# Reading the interface of a response regulator minibinder

The starting design is a helical, 87-residue minibinder lying against a response regulator from a Planctomycetota bacterium, possibly one domain of that protein. Its structures are computed, and every verdict on binding comes from a prediction about the interface, never a measurement.

Target: MSQFYWGYRGIGHWHVGCFFMHVKSSRTTRTIVVADDDRLLRESLCDALSDLGCNARAAGNGSQAIEFLSGSPCDLLLSDVDMPDMSGFQLLSWVSQHHPLPMILMSARADESLSRAARSAGAITLLSKPVEITSITSLFHSLFDERPDSFPTER

Starting binder: NLSLAEMSEEQRRAFALNFLYQFMMRQMERINRMIERDGPDDPATQARAERFNTIQQEAFGDNPDDPEEGMFAFFDRYIEAEARAAQ

Predicted starting complex, target first:
């Protein structure tokens, strides 16, 4: 067997429940926080996510993102690396300490070095800005849409 | 029992990798549900299965001694390919 598709033993507690529960539920409204100080991009991303039926929360800076994350559950955090009050890396560190959740970083200066730093810090990926709306909607479907045609008809 | 205040960079990276492993498993199961619904010969199902298999082989084949980097590469390539297919 030349490839492995299993989680790390160091996390340990994911084995029994996580896999099957994710398969069974497709009806949960997803909450996504978008942290970016660029108003136009922030609003465009949140509008696209809302059109998909998710609860999109727009944060203009890291402090506002923390406020949202402290107040309610969140399924995904998209954060710009370059924000005026704190970097996306500082926000990632805070998230890891308080509310571990999948986090994606975004940067206009994405390169191999920054991507490696993002992965080492615990982001699942780094997206290069400008981030196209079709990329975000496709990403949402890949991450959360367990049955592509199920909600209106069944499942 | 791991404390949130004490997660190292290596533990945060492992959390991300576990999420990506679950992501890969969910894509495999999505393809299986498409096969059950539409049959194994459905063109859209075949296209998605072929994309998954090709990207898996390339991502891990390009990282033969580093399965963690293979997993990150799989995710990046898969979301890019899915975005391209949606256009």
């Amino acid at each position: 067997m030349s490839q492995f598709y299993w989680g790390y033993r160091g996390i340990g507690h994911w084995h029994v429940g996580c896999f099957f529960m994710h398969v069974k539920s497709s009806r949960t409204t997803r909450t996504i926080v978008v942290a970016d100080d660029d108003r136009l991009l922030r609003e465009s991303l949140c509008d696209a996510l809302s059109d998909l039926g998710c609860n999109a929360r727009a944060a203009g800076n890291g402090s506002q993102a923390i406020e949202f994350l402290s107040g309610s559950p969140c399924d995904l955090l998209l954060s710009d690396v370059d924000m005026p009050d704190m970097s996306g890396f500082q926000l990632l560190s805070w998230v890891s300490q308080h509310h571990p959740l999948p986090m994606i970083l975004m940067s206009a200066r994405a390169d191999e070095s920054l991507s490696r730093a993002a992965r080492s810090a615990g982001a699942i990926t780094l997206l290069s800005k400008p981030v196209e709306i079709t990329s975000i909607t496709s990403l949402f479907h890949s991450l959360f849409d367990e049955r592509p045609d199920s909600f209106p008809t069944e499942r | 029992n791991l404390s949130l205040a004490e997660m190292s960079e290596e533990q945060r990276r492992a959390f991300a990798l576990n999420f990506l492993y679950q992501f890969m498993m969910r894509q495999m199961e999505r393809i299986n549900r498409m096969i059950e619904r539409d049959g194994p010969d459905d063109p859209a199902t075949q296209a998605r299965a072929e994309r998954f298999n090709t990207i898996q082989q390339e991502a891990f084949g390009d990282n033969p001694d580093d399965p963690e980097e293979g997993m990150f590469a799989f995710f990046d390539r898969y979301i890019e390919a899915e975005a391209r297919a949606a256009q």

The binder's first and third helices gather hydrophobic side chains around the target's Pro102, Ile124 and Leu143. Polar groups on the first helix reach the target backbone on either side, while the third forms a salt bridge with target Arg119. Each candidate is made from, and compared with, the parent sequence, meaning the best design so far.

## E29K

What happens when the binder's Glu29, in the first helix, becomes lysine? The result is a large predicted loss. Glu29 has no lasting contact with the target, yet the lysine candidate cannot be placed reliably. The contacts do not explain why.

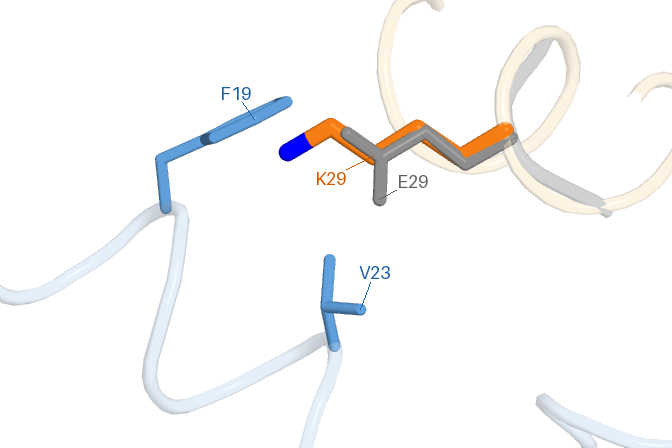
E29K near target Phe19 and Val23, with the old side chain gray, the new one orange and target residues blue. Only one of the repeated predictions is pictured each time, with dashes for its possible hydrogen bonds; the text goes by what most predictions agree on, which may be fewer bonds.

## Y21I

How does isoleucine fare in place of the binder's Tyr21? The calculation strongly disfavors it. The first-helix tyrosine hydrogen-bonds to the backbone of target Tyr5, whereas the candidate has no dependable binding arrangement. Isoleucine lacks both the hydroxyl and the reach, which may contribute.

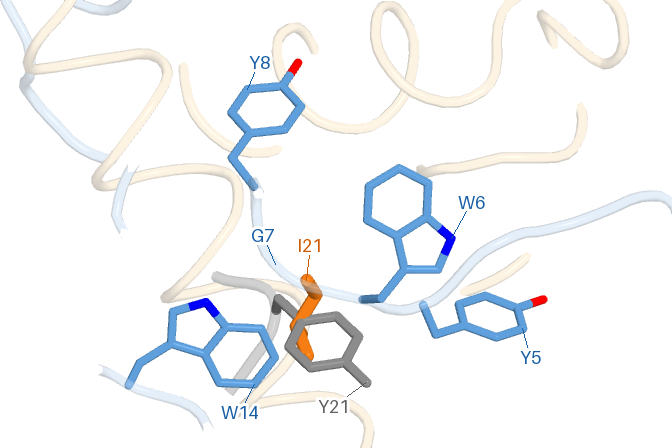
Y21I beside target Tyr5, Tyr8 and Trp14.

## F15L

What follows from exchanging the binder's first-helix Phe15 for leucine? Predicted binding is essentially unchanged, and the parent sequence stays. The ring rests against target Pro100 and Leu101, while the smaller leucine only grazes Pro100. The binder resettles, gaining a hydrogen bond to target Gln97 and losing those to Ser138, so the differences may cancel.

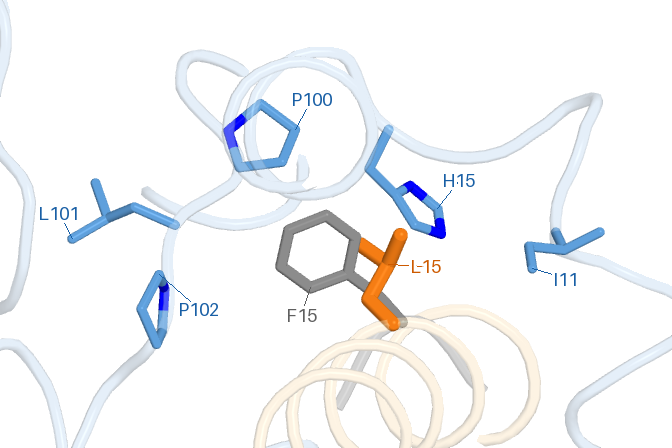
F15L with target Pro100, Leu101 and Pro102.

## A16T/Q87I

What do threonine at first-helix position 16 and isoleucine at the binder's C-terminus do together? They bring a predicted loss. Thr16 keeps alanine's contacts with target Gly122 and Ile124 and adds a hydrogen bond to the Gly122 backbone. Ile87 gives up glutamine's faint touch on target Glu132 and Thr134.

The binder also moves, separating its Leu20 from target Ile124. The branched threonine may crowd this spot, but neither mutation is tested alone.

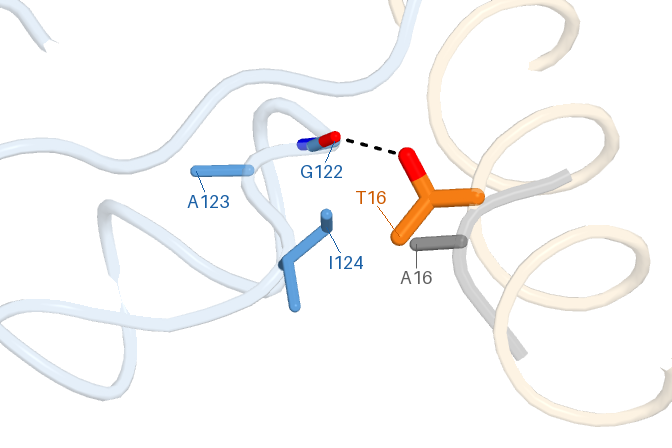
A16T next to target Gly122, Ala123 and Ile124.

## R12Q

How does the calculation treat glutamine in place of the binder's Arg12? It favors the mutation, and this candidate becomes the parent sequence. Arginine, early in the first helix, touches target Ser96 and hydrogen-bonds to the Ala121 backbone. Glutamine nestles against Leu92, Ser96 and Gly122 and bonds to the backbones of Leu101 and Gly122.

A shorter, neutral amide that both donates and accepts hydrogen bonds probably suits this exposed backbone better. The binder's Ser8 and Glu9 also come into contact with the target.

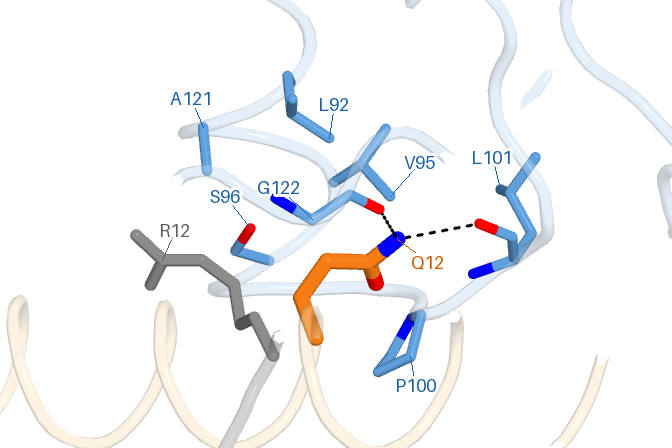
R12Q among target Leu92, Ser96, Leu101 and Gly122.

## S3P/Q22R

What comes of pairing proline in the binder's N-terminal loop with arginine in its first helix? A large loss is predicted. Neither Ser3 nor Gln22 holds the target in the parent sequence. Pro3 likewise stays clear, and Arg22 only brushes target Val23. The binder repositions and Gln12 loses its bond to target Gly122, a possible cause that cannot be assigned to either mutation.

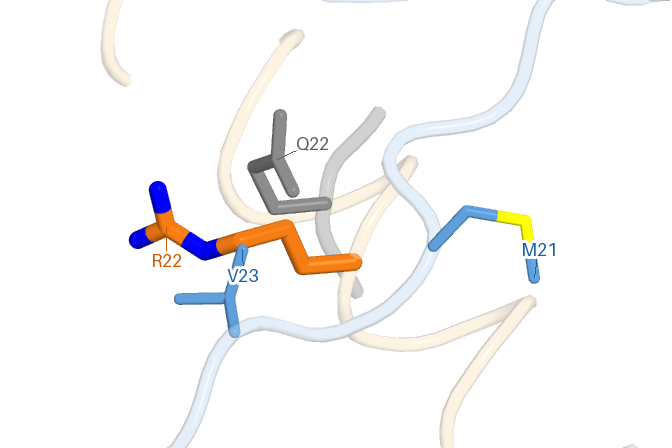
Q22R near target Met21 and Val23.

## E6Q/A73D

What if the binder gives up an acid in its first helix and acquires one in its third? This is a predicted gain, and both mutations join the parent sequence. Position 6 has no persistent target contact before or after. Asp73, unlike alanine, just reaches target Arg119, whose positive charge may suit it.

The binder also settles against the target's C-terminal tail: Met34 meets Phe151, Arg48 bonds to the Pro152 backbone, and Arg51 pairs with Glu154. The two mutations' contributions cannot be separated.

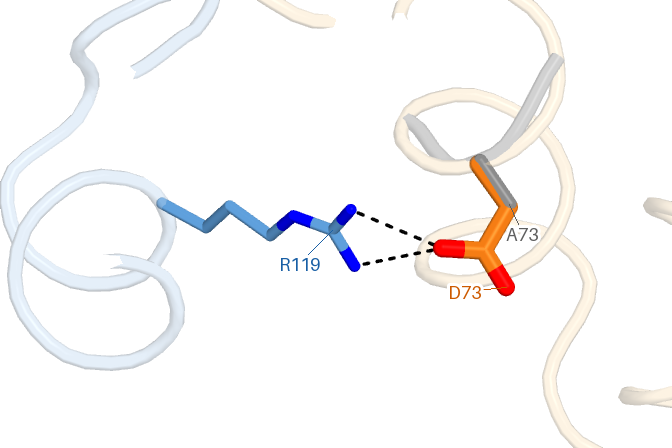
A73D beside target Arg119.

## M34R

How does arginine compare with the binder's first-helix Met34? The calculation has no real preference, so methionine remains. Methionine lies against target Pro148 and Phe151, whereas arginine leans on Asp149. The binder's Arg48 and Arg51 lose their polar links to the tail while other contacts form, suggesting that the tail can be held in several ways.

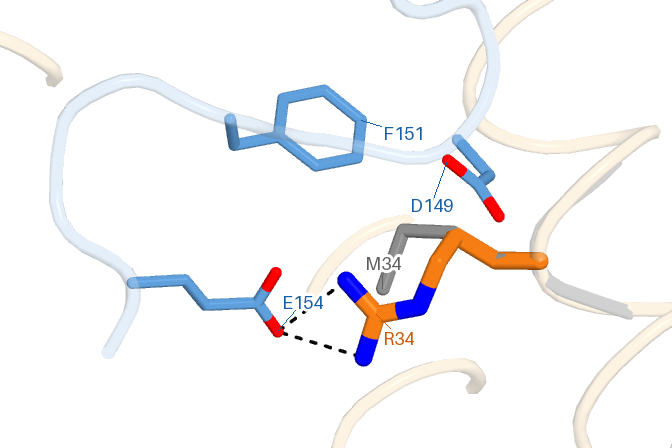
M34R with target Asp149, Phe151 and Glu154.

## E29L

What does leucine do at the binder's position 29? It is heavily disfavored by the calculation. As with lysine, no trustworthy complex emerges, although Glu29 itself does not grip the target. Both replacements remove a negative charge, so the acid may matter indirectly, perhaps within the binder.

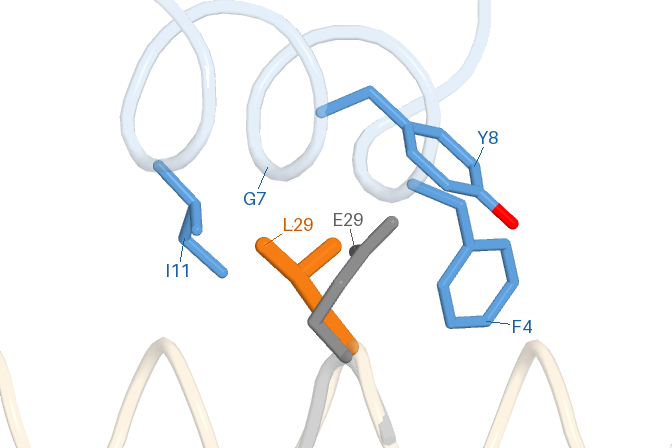
E29L near target Phe4, Tyr8 and Ile11.

## L20P

What is the effect of proline in place of the binder's Leu20? The predicted loss is large. Leucine presses against target Ile124, and with proline the binder's placement becomes uncertain. Proline offers less hydrophobic surface and lacks the backbone NH that a helix needs, so it probably distorts the first helix.

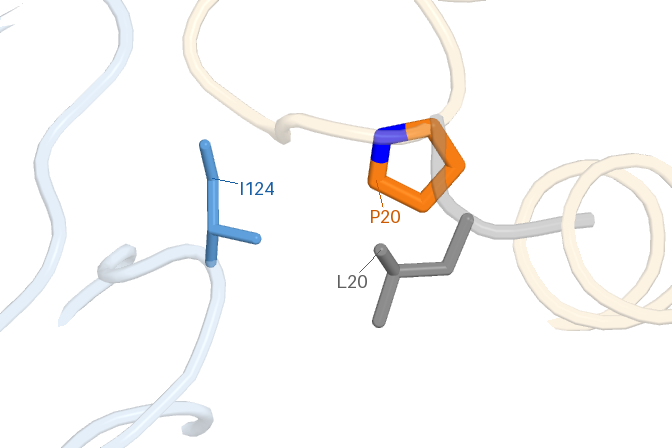
L20P beside target Ile124.

## Q12R/Q27N

How does the binder fare with Arg12 restored and Gln27 shortened to asparagine? The calculation strongly disfavors the pair. These first-helix glutamines bond to the target backbone, Gln12 at Leu101 and Gly122 and Gln27 at Ser142, and the candidate finds no reliable position. Arg12 is compatible with a modelled complex in the starting design, so asparagine's shorter reach may add to the damage, though it is not tested alone.

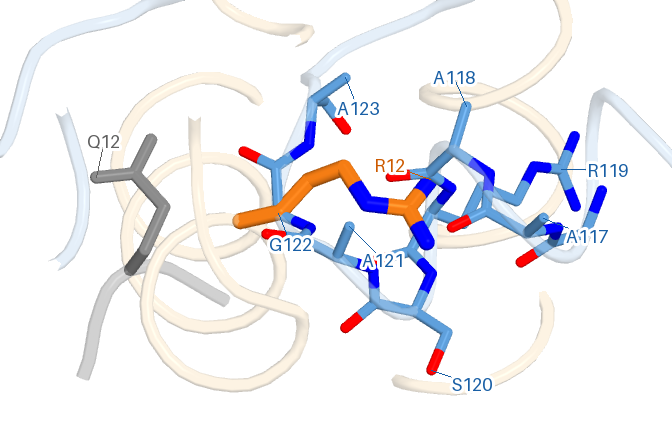
Q12R alongside target Arg119, Ala121 and Gly122.

## F75L

What happens when leucine replaces Phe75 in the binder's third helix? A large predicted loss follows. Phenylalanine spans target Ile124, Thr125 and Leu143, but leucine no longer reaches Leu143. Contacts with the tail's Pro148 and Phe151 also fall away as the binder moves. The full ring seems necessary to bridge this hydrophobic patch.

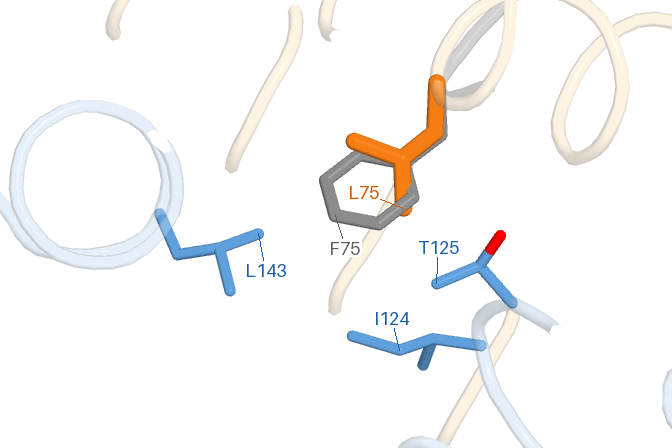
F75L with target Ile124, Thr125 and Leu143.

## F72H

How is histidine received at the binder's Phe72, also in the third helix? It is sharply disfavored by the calculation. Phenylalanine lies against target Arg119 and Ile124, while the histidine candidate cannot be positioned with confidence. A smaller, more polar ring is probably a poorer partner for isoleucine and for arginine's long side chain.

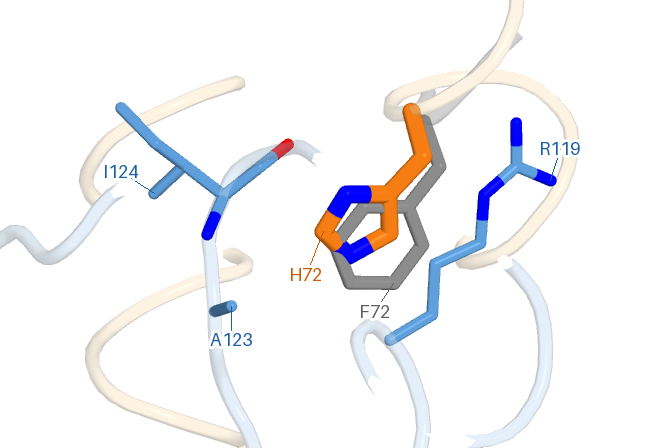
F72H near target Arg119 and Ile124.

## R30L/R48I

What results from making Arg30 and Arg48, in the binder's first and second helices, hydrophobic? The pair gives a large predicted loss. Arg30 hydrogen-bonds to target Ser150 and the backbones of His141 and Asp145. Arg48 bonds to the Pro152 backbone and pairs with Glu154, and both arginines touch Phe151.

No dependable complex is found for the candidate. Leucine and isoleucine side chains cannot supply those polar links, a likely explanation, although either mutation could dominate.

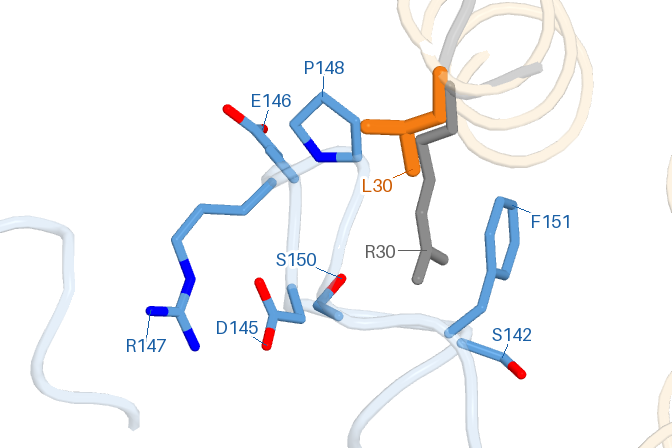
R30L among target Asp145, Ser150 and Phe151.

## S8A

What changes when the binder's first-helix Ser8 becomes alanine? Predicted binding holds level, and serine is kept. Both residues sit against target Ser96 and Gln97, so the hydroxyl appears dispensable. Some tail contacts disappear as others form at target Ser120 and Ser138.

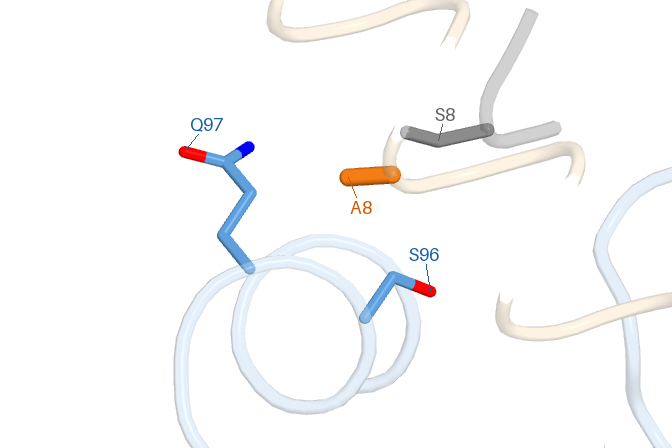
S8A beside target Ser96 and Gln97.

## What this target asks of a binder

The best design is E6Q/R12Q/A73D, a large predicted gain over the start with a confidently modelled interface.

Final binder: NLSLAQMSEEQQRAFALNFLYQFMMRQMERINRMIERDGPDDPATQARAERFNTIQQEAFGDNPDDPEEGMFDFFDRYIEAEARAAQ

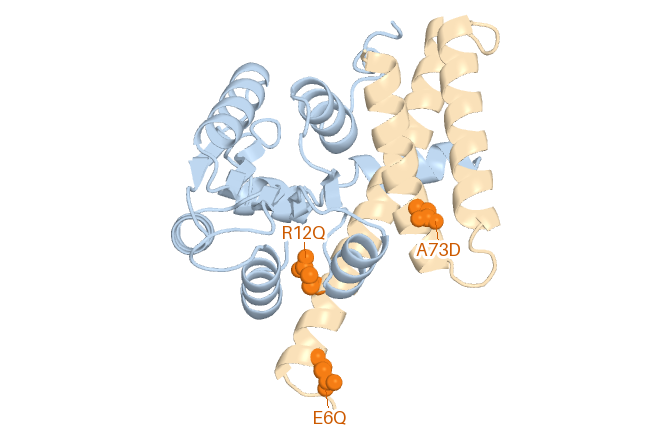
The final complex, with the target pale blue, the binder pale orange and side chains that differ from the start as orange spheres.

The predictions favor a hydrophobic center over target Ile124 and Leu143, built from the binder's Leu20, Phe72 and Phe75. Phe19 and Phe23 also contribute contacts but are untested. Around this center, they favor side chains that hydrogen-bond to target backbone, most clearly Gln12, and Tyr21 is also preferred over isoleucine. Evidence from paired mutations supports keeping Gln27, Arg30 and Arg48 toward the target's C-terminal end, and Asp73, alongside Gln6, near target Arg119.

Binder positions 8, 15 and 34 tolerate the replacements tried. The calculation disfavors proline within the first helix, smaller or more polar replacements for the third helix's phenylalanines, and lysine or leucine at Glu29, even though that residue makes no lasting contact with the target.